Biochemist: The target is a bacterial methionine--tRNA ligase.

Target sequence: MAADETQVDISEFARLDLRTGTVLEAAAVEGSDKLVVMKIDIGGEVRQIVASIRASYAPESLAGKKTVVLANLKKALIRGVESHGMILAAGSPEGIVLLRPESDIDSGVRIR

Starting minibinder: QNAYSELVKRLKEYAKKNGLPALREVLSSKEKLKAFAKEQGFSDEDINNAIAFGELLDISPDFEFALDIFEDIEKELQ

Folding the sequences together gives this model.
């Protein structure tokens, strides 16, 4: 009789500020084959977010894409570049796939 | 403040003092990286957060982010 350590309460999920976003611009991080730095509109605010997606997404292909963003993640410094938030993606042996809303939706809509 | 960023900083300092072969040994397994972080004064919670962040950043459940850290530090020491 052991607790399931992988379970979460709904209140833990509710603390995550997940939002829709739109990539405004993106560039390769200098000196990195894997990192892309993006400016992402999350509704009334623009975030700089770094992600290891260059193997699957050329930086020039990212502007205009709708995204899912975790907005209340602590800031990080990645290869000297400040990152505030996390873009959600799924990884597989075949590559990385970004999560996006199934239909068009405004940036900054809270995801539940 | 981010535990991953602080751990990478300590790994850079370690490599500067002890050389790249020593860094590669620390990065050769999660267990060795955790042991290094413990010696550096990181709490268990911070160690778990740093590793989780690296796995999420690489979008990979494996310890592949350790290779990225090694290569980045190697380039910076060059």
């Amino acid at each position: 009789m052991a607790a399931d350590e992988t379970q979460v309460d709904i209140s833990e999920f509710a603390r995550l500020d997940l939002r829709t976003g739109t990539v405004l611009e993106a560039a390769a991080v200098e000196g990195s084959d894997k990192l892309v730095v993006m400016k992402i509109d999350i509704g009334g605010e623009v975030r700089q977010i770094v992600a290891s997606i260059r193997a699957s997404y050329a930086p020039e292909s990212l502007a205009g894409k709708k995204t899912v963003v975790l907005a209340n993640l602590k800031k990080a410094l990645i290869r000297g570049v400040e990152s505030h938030g996390m873009i959600l993606a799924a990884g597989s042996p075949e590559g990385i796939v970004l999560l996006r809303p199934e239909s068009d939706i405004d940036s900054g809509v809270r995801i539940r | 403040q981010n535990a991953y960023s602080e751990l990478v900083k300590r790994l850079k300092e370690y490599a500067k003092k002890n050389g790249l072969p020593a860094l590669r040994e620390v990065l050769s397994s999660k267990e060795k990286l955790k042991a290094f972080a413990k010696e550096q004064g990181f709490s268990d919670e911070d160690i778990n957060n740093a590793i989780a962040f690296g796995e999420l950043l690489d979008i990979s459940p494996d310890f592949e982010f350790a290779l990225d850290i090694f290569e980045d530090i190697e380039k910076e020491l060059q």

All the structures and binding outcomes we discuss are computed predictions rather than measurements.

The first candidate is Ser5Ala. The binder's Ser5, in helix 1, hydrogen-bonds to the backbone of the target's Leu77. What happens?

Structural biologist: Predicted binding is weaker, and the binder no longer has a reliable placement. Alanine lacks the hydroxyl that makes this bond, which may be an important anchor. The starting design remains our template.

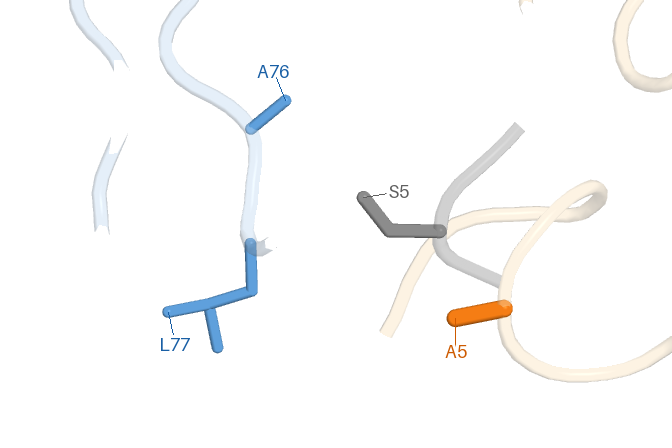
Ser5Ala near the target's Ala76 and Leu77, with the old side chain gray, the new one orange and target residues blue. The close-ups each come from a single predicted structure, whose polar contacts are dashed; only those that persist from model to model count as bonds in the text.

Biochemist: What about Phe53Asn/Leu56Phe in helix 4? Phe53 rests against the target's Ala76, Ile78 and Met86, and Leu56 against Met86.

Structural biologist: The pair underperforms in silico, with no dependable binding position. Polar asparagine may suit that greasy patch poorly, or the larger residue at 56 may crowd it.

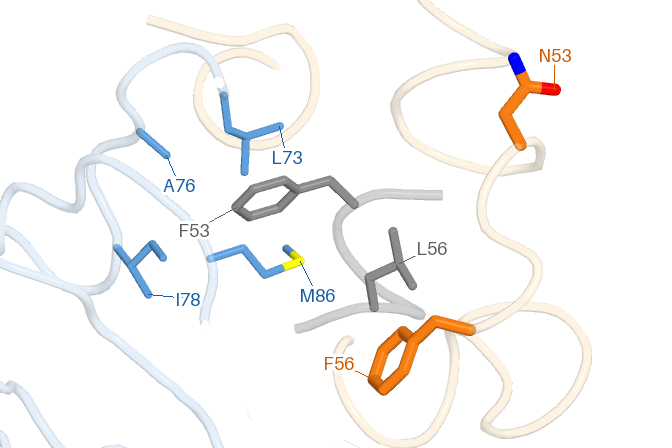
Phe53Asn/Leu56Phe overlaid on the template's pose, with the target's Leu73, Ala76, Ile78 and Met86.

Biochemist: Next is Ile59Met/Asp72Tyr. Ile59, in a loop, touches the target's Ala89, Ala90 and Ile96. Asp72, in helix 5, lies against the target's Arg79 and forms a salt bridge with it.

Structural biologist: Predicted binding is stronger, so this becomes the template. Met59 keeps Ala89 and Ile96, while Tyr72 leans on Arg79. That arginine also gains a salt bridge from the binder's Glu71 and a backbone hydrogen bond from its Asp68, although Phe53 loses touch with Met86, and Asp68 stops packing against the target's Lys34. An aromatic ring can pair well with arginine, but either edit could be responsible.

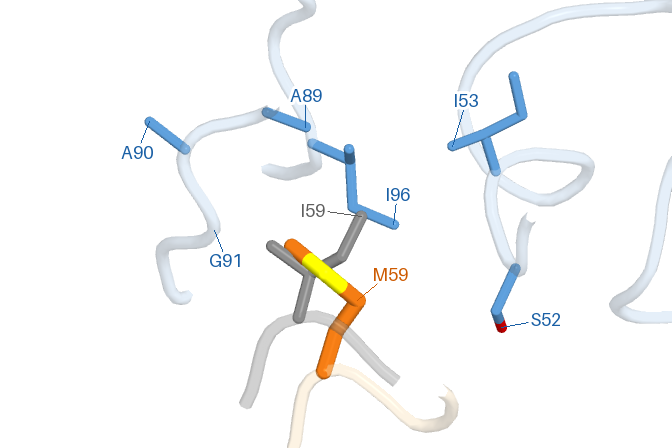
Ile59Met with the target's Ala89, Ala90, Ile96 and nearby residues.

Biochemist: How does Ser5Glu fare, replacing the serine that bonds to the target's Leu77 backbone?

Structural biologist: It is predicted to impair binding severely. Glu5 touches Leu77 without the hydrogen bond. The binder's Asn2 also loses its backbone bond to the target's Lys75, and Glu71 its bridge to Arg79. Despite new contacts with the target's Ile53 and Lys34, the longer, charged side chain seems to unseat the binder.

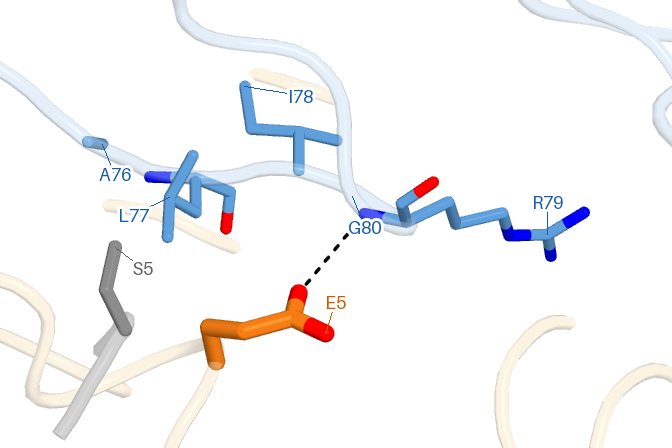
Ser5Glu beside the target's Ala76, Leu77, Ile78, Arg79 and Gly80.

Biochemist: And Leu57Phe? Leu57, in helix 4, contacts the target's Ile78.

Structural biologist: Predicted binding is essentially unchanged, and the template keeps leucine. The ring adds the target's Leu35, Val50 and Ala51 to Ile78, and Met59 picks up Ala90. There seems to be room here, but filling it brings no clear benefit.

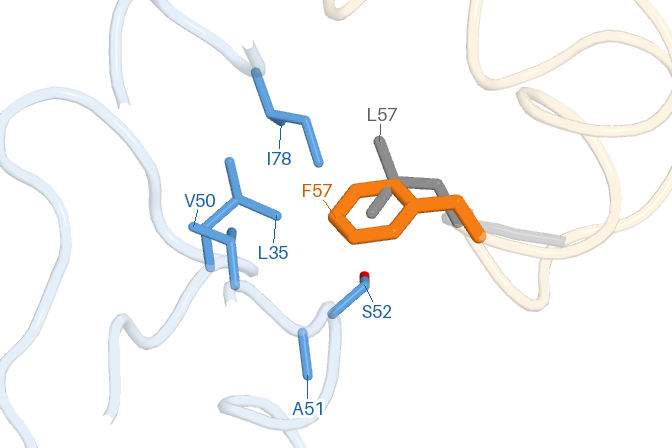
Leu57Phe among the target's Leu35, Val50, Ala51, Ser52 and Ile78.

Biochemist: Now Phe53Ile/Leu56Asn. In this template, Phe53 touches the target's Ala76 and Ile78, and Leu56 touches Met86.

Structural biologist: It underperforms badly in silico, and the binder's position becomes uncertain. Both edits at each attempt on this pair come together, so the blame is unclear. Losing the ring at 53, losing the leucine at 56, or both could spoil the hydrophobic fit.

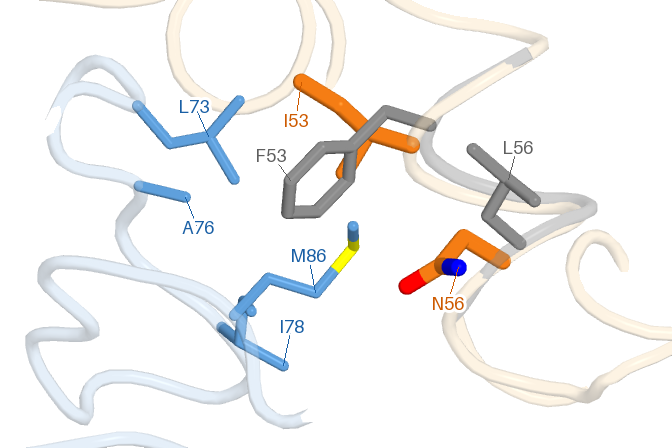
Phe53Ile/Leu56Asn near the target's Leu73, Ala76, Ile78 and Met86.

Biochemist: What does Phe53Tyr do at that same contact with Ala76 and Ile78?

Structural biologist: It performs about as well as the template in silico, and phenylalanine stays. Tyr53 keeps those partners and also reaches Met86. The ring probably does the useful work, with the hydroxyl simply tolerated.

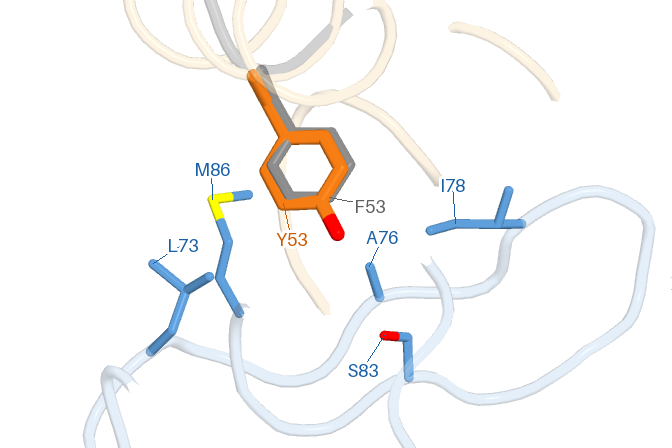
Phe53Tyr with the target's Leu73, Ala76, Ile78, Ser83 and Met86.

Biochemist: Glu71Asp shortens the helix 5 acid that forms a salt bridge with the target's Arg79. What follows?

Structural biologist: This is predicted to improve binding, and it joins the template. Asp71 makes the same bridge, so the contacts alone don't explain the gain. A shorter side chain may give up less freedom when it holds the arginine.

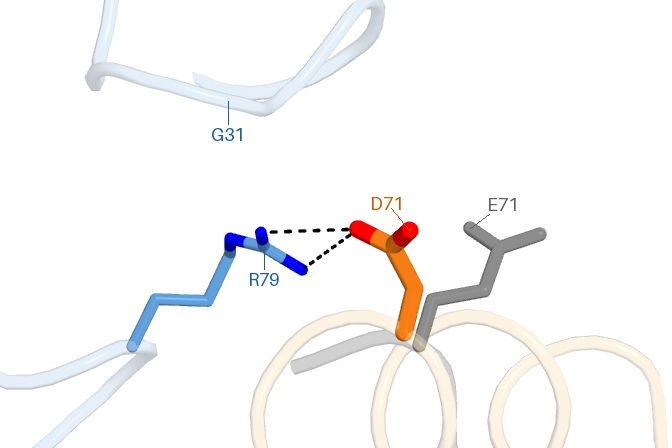
Glu71Asp near the target's Gly31 and Arg79.

Biochemist: Take Leu57Ile/Asp71Asn. Leu57 sits against the target's Ile78, and Asp71 pairs with Arg79.

Structural biologist: Predicted binding is much weaker. Ile57 still meets Ile78 and makes a backbone hydrogen bond to the target's Ser52, but neutral Asn71 has no lasting partner. The binder's Asp68 also trades its bridge to Arg79 for one to Lys34. Lost charge pairing around the arginine is a plausible cause, though the branched isoleucine may contribute.

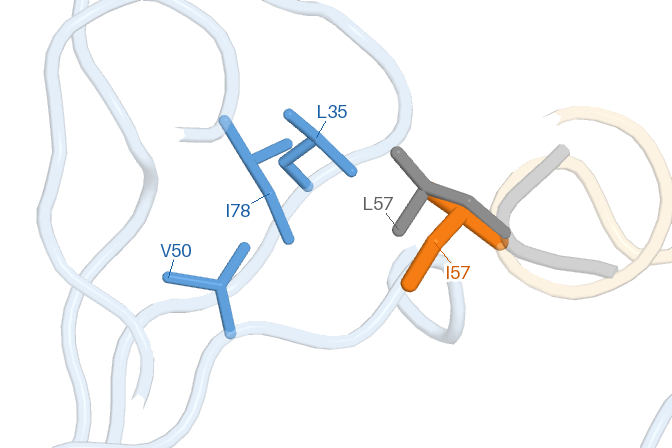
Leu57Ile beside the target's Leu35, Val50 and Ile78.

Biochemist: How about Asn2Ser/Asp58Phe? Asn2, in the opening loop, touches the target's Ala76 and bonds backbone to backbone with its Lys75. Asp58, in helix 4, forms a salt bridge with the target's Lys34.

Structural biologist: It outperforms the template by a wide margin in silico and takes its place. Ser2 preserves the asparagine's contacts. Phe58 lies against Lys34 and Leu35, and the binder's Glu64 now touches Lys34 too. Covering the leucine and the lysine's hydrocarbon stem may be worth more than an exposed salt bridge, but the two edits aren't separated here.

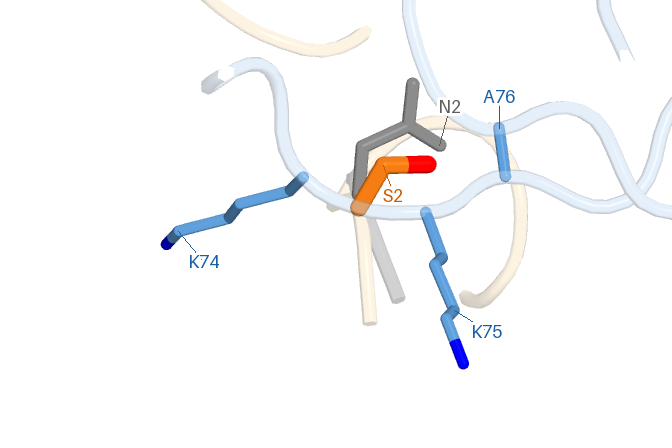
Asn2Ser with the target's Lys74, Lys75 and Ala76.

Biochemist: Tyr72Glu puts an acid where tyrosine leans on the target's Arg79. How does it compare?

Structural biologist: Binding is predicted to be weaker. Glu72 touches Arg79 without forming a salt bridge, and the binder's Asp68 stops packing against the arginine. The broad ring seems more useful here than another negative charge.

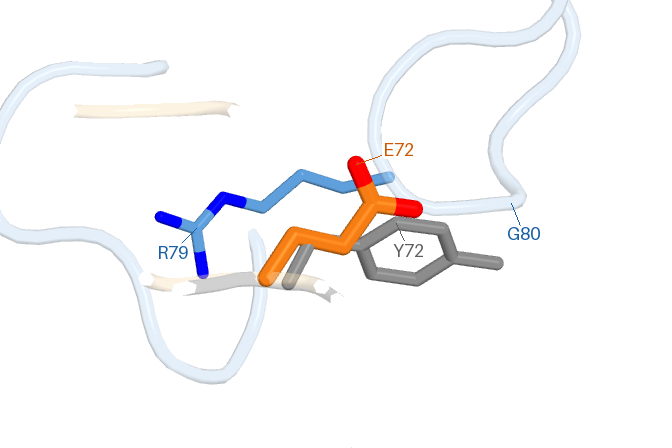
Tyr72Glu near the target's Arg79 and Gly80.

Biochemist: And Tyr72Leu, at the same contact with Arg79?

Structural biologist: That one underperforms sharply in silico. Leu72 still touches Arg79, but the binder's Leu57 loses the backbone bond to Ser52 that it has in this template, and Glu64 stops packing against Lys34. Hydrophobicity alone appears insufficient, perhaps because leucine offers no flat face to the arginine.

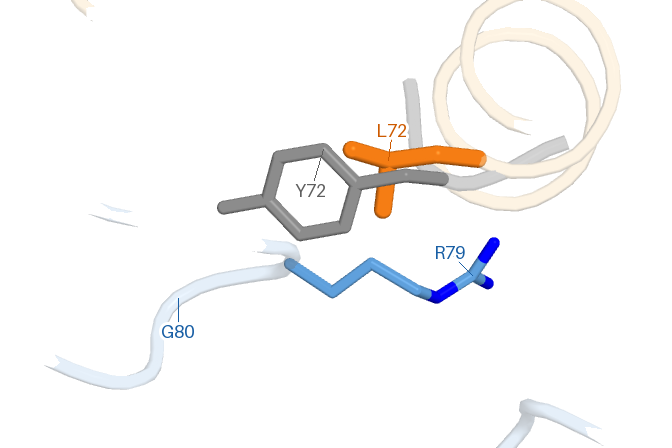
Tyr72Leu beside the target's Arg79 and Gly80.

Biochemist: Next comes Ser5Met/Pro61Met. Ser5 bonds to the target's Leu77 backbone, while Pro61, in a loop, makes no consistent contact with the target.

Structural biologist: Together they are predicted to impair binding greatly. Met5 touches Leu77 without a hydrogen bond, and Met61 finds no regular partner. Phe53 regains Met86, but the backbone bonds from Leu57 to Ser52 and from Asp68 to Arg79 disappear. This fits a need for serine at 5, though removing proline could also loosen the loop.

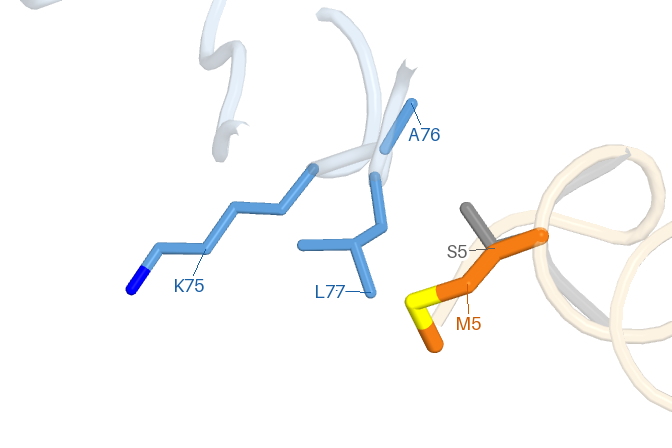
Ser5Met with the target's Lys75, Ala76 and Leu77.

Biochemist: What about Met59Trp/Tyr72His? Met59 now touches the target's Ile96, and Tyr72 its Arg79.

Structural biologist: Predicted binding is weaker. Trp59 spreads across the target's Ser52, Ala89, Ala90, Gly91 and Ile96 and hydrogen-bonds to the Ser52 backbone, while Leu57 loses its own bond to Ser52. His72 stays against Arg79. The bulky tryptophan may shift helix 4, or histidine may be a poor substitute for tyrosine. Either way, broader contact doesn't guarantee a gain.

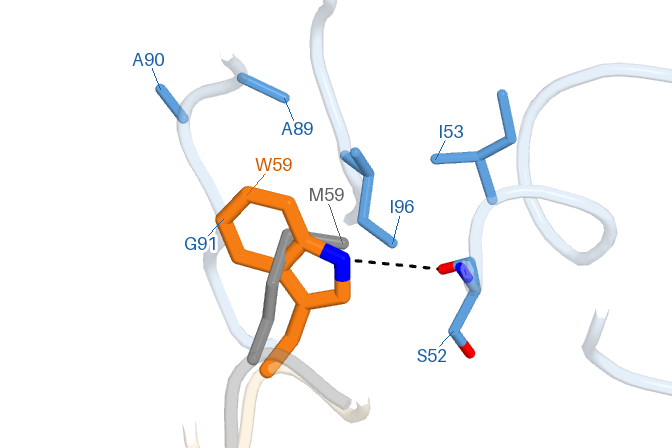
Met59Trp among the target's Ser52, Ile53, Ala89, Ala90, Gly91 and Ile96.

Biochemist: Consider Ser5Tyr/Tyr72Asp, which changes the partners of the target's Leu77 backbone and Arg79.

Structural biologist: The candidate underperforms heavily in silico, and no trustworthy arrangement of the complex emerges. Tyrosine has a hydroxyl, but probably holds it too far out to replace serine's. The ring at 72 is gone as well, so both edits are suspects.

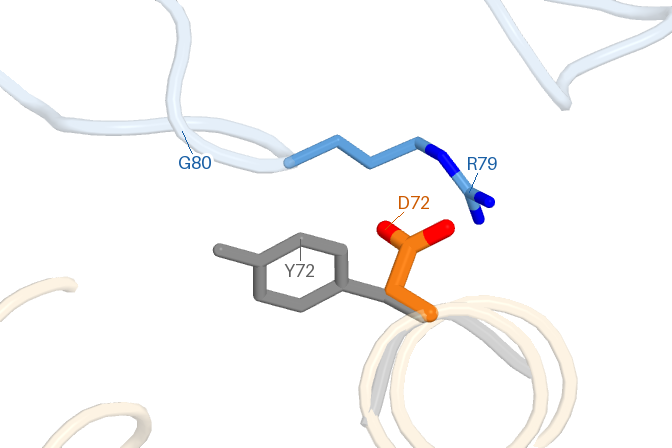
Tyr72Asp overlaid on the template's pose, with the target's Arg79 and Gly80.

Biochemist: Asp71Tyr/Tyr72Asp swaps two neighbors. Asp71 forms a salt bridge with the target's Arg79, and Tyr72 rests against it. Does the order matter?

Structural biologist: The swap is predicted to impair binding. Tyr71 only grazes Arg79, and Asp72 touches it without a bridge. Asp68 loses its packing and backbone bond to the arginine, and the binder's Lys75 loses its bond to the target's Gly31 backbone. Adjacent helix positions point in different directions, which probably keeps the acid and ring from trading jobs.

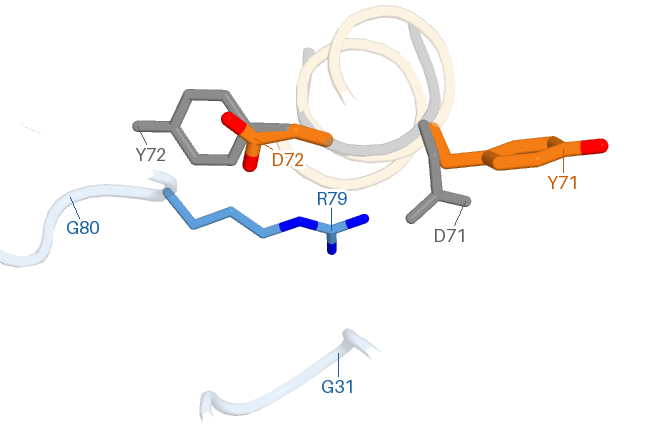
Asp71Tyr/Tyr72Asp with the target's Gly31, Arg79 and Gly80.

Biochemist: Then Ser2Pro/Asp68Ser. Ser2 touches the target's Ala76 and bonds to its Lys75 backbone. Asp68, in helix 5, holds Arg79 through packing, a salt bridge and a backbone hydrogen bond.

Structural biologist: Predicted binding is far weaker. Pro2 touches the target's Lys74 instead, and the binder's Gln1 bonds to the backbones of Lys74 and Lys75. Ser68 keeps only the backbone bond to Arg79. Phe53 reaches Met86, but Leu57 lets go of Ser52. Proline has no backbone NH to donate and serine has no charge, so either could account for the loss.

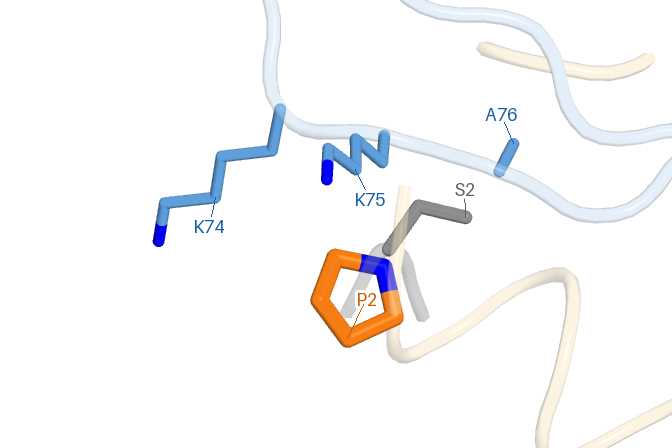
Ser2Pro near the target's Lys74, Lys75 and Ala76.

Biochemist: What does Lys75Gln do in the binder's helix 5? That lysine hydrogen-bonds to the target's Gly31 backbone and sits near the similarly charged Arg79.

Structural biologist: It leaves predicted binding about level, so the template keeps lysine. Gln75 retains the Gly31 bond and adds one to Arg79. Removing the like charge looks helpful, but the repulsion may be mild with the binder's acids so close.

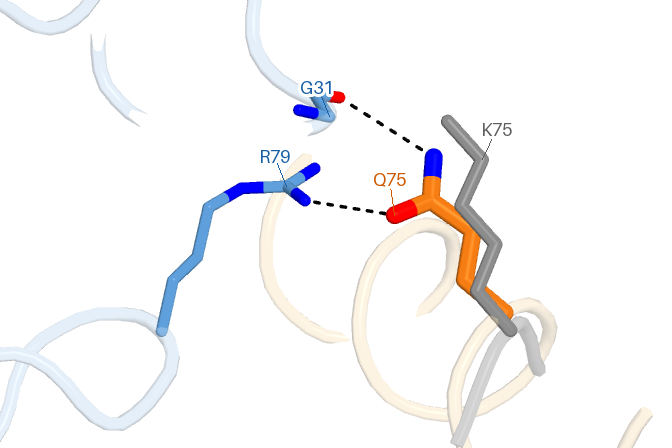
Lys75Gln with the target's Gly31 and Arg79.

Biochemist: And Glu45Asp/Phe58Asp, both in helix 4? Glu45 has no stable contact with the target, while Phe58 covers its Lys34 and Leu35.

Structural biologist: This is predicted to impair binding substantially. Asp45 also stays clear of the target. Asp58 restores the salt bridge with Lys34, but the Leu35 contact goes, as does Glu64's packing against Lys34. Losing the ring is the likelier cause, although Glu45Asp could affect the helix itself.

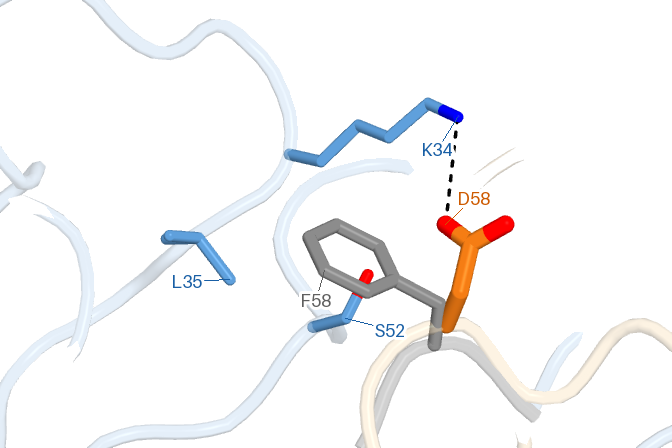
Phe58Asp beside the target's Lys34, Leu35 and Ser52.

Biochemist: Which design comes out best overall?

Structural biologist: The one carrying Asn2Ser/Asp58Phe/Ile59Met/Glu71Asp/Asp72Tyr. Its predicted binding is much stronger than the starting design's, and its interface is modelled with confidence.

Final sequence: QSAYSELVKRLKEYAKKNGLPALREVLSSKEKLKAFAKEQGFSDEDINNAIAFGELLFMSPDFEFALDIFDYIEKELQ

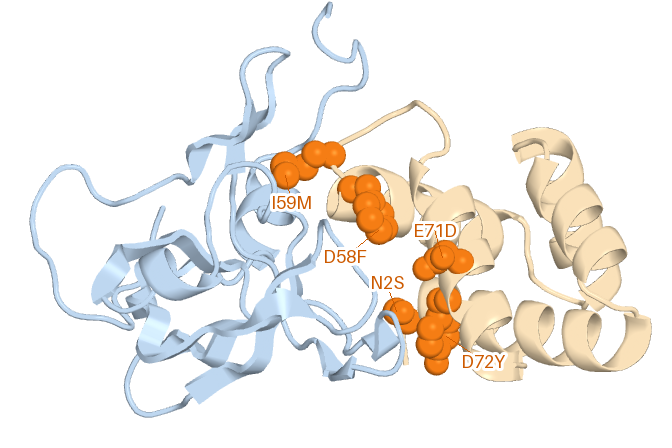
The whole final complex, with the target pale blue, the binder pale orange and side chains that differ from the start as orange spheres.

Biochemist: So what does this target want from a binder?

Structural biologist: The predictions favor serine at binder position 5, bonding to the target's Leu77 backbone, and a residue at 2 whose backbone can pair with the target's Lys75. In helix 4, they favor phenylalanine or tyrosine at 53 against Ala76 and Ile78, and leucine or phenylalanine at 57 against Ile78. Phenylalanine at 58 appears to suit Lys34 and Leu35, with the binder's Glu64 supplying a salt bridge to that lysine. Methionine at 59 reaches Ile96, though its own contribution is never isolated.

Around the target's Arg79, the predictions favor acids at 68 and 71, with aspartate ahead of glutamate at 71, and tyrosine at 72. Either lysine or glutamine at binder position 75 can bond to the target's Gly31.

They argue against replacing Ser5 or putting leucine or an acid at 72. On the less direct evidence of paired edits, they also discourage losing the rings at 53 and 58, replacing Leu56, neutralizing 68 or 71, and placing proline at 2. Extra contacts alone, such as those from bulkier residues at 57 or 59, are no assurance of stronger predicted binding.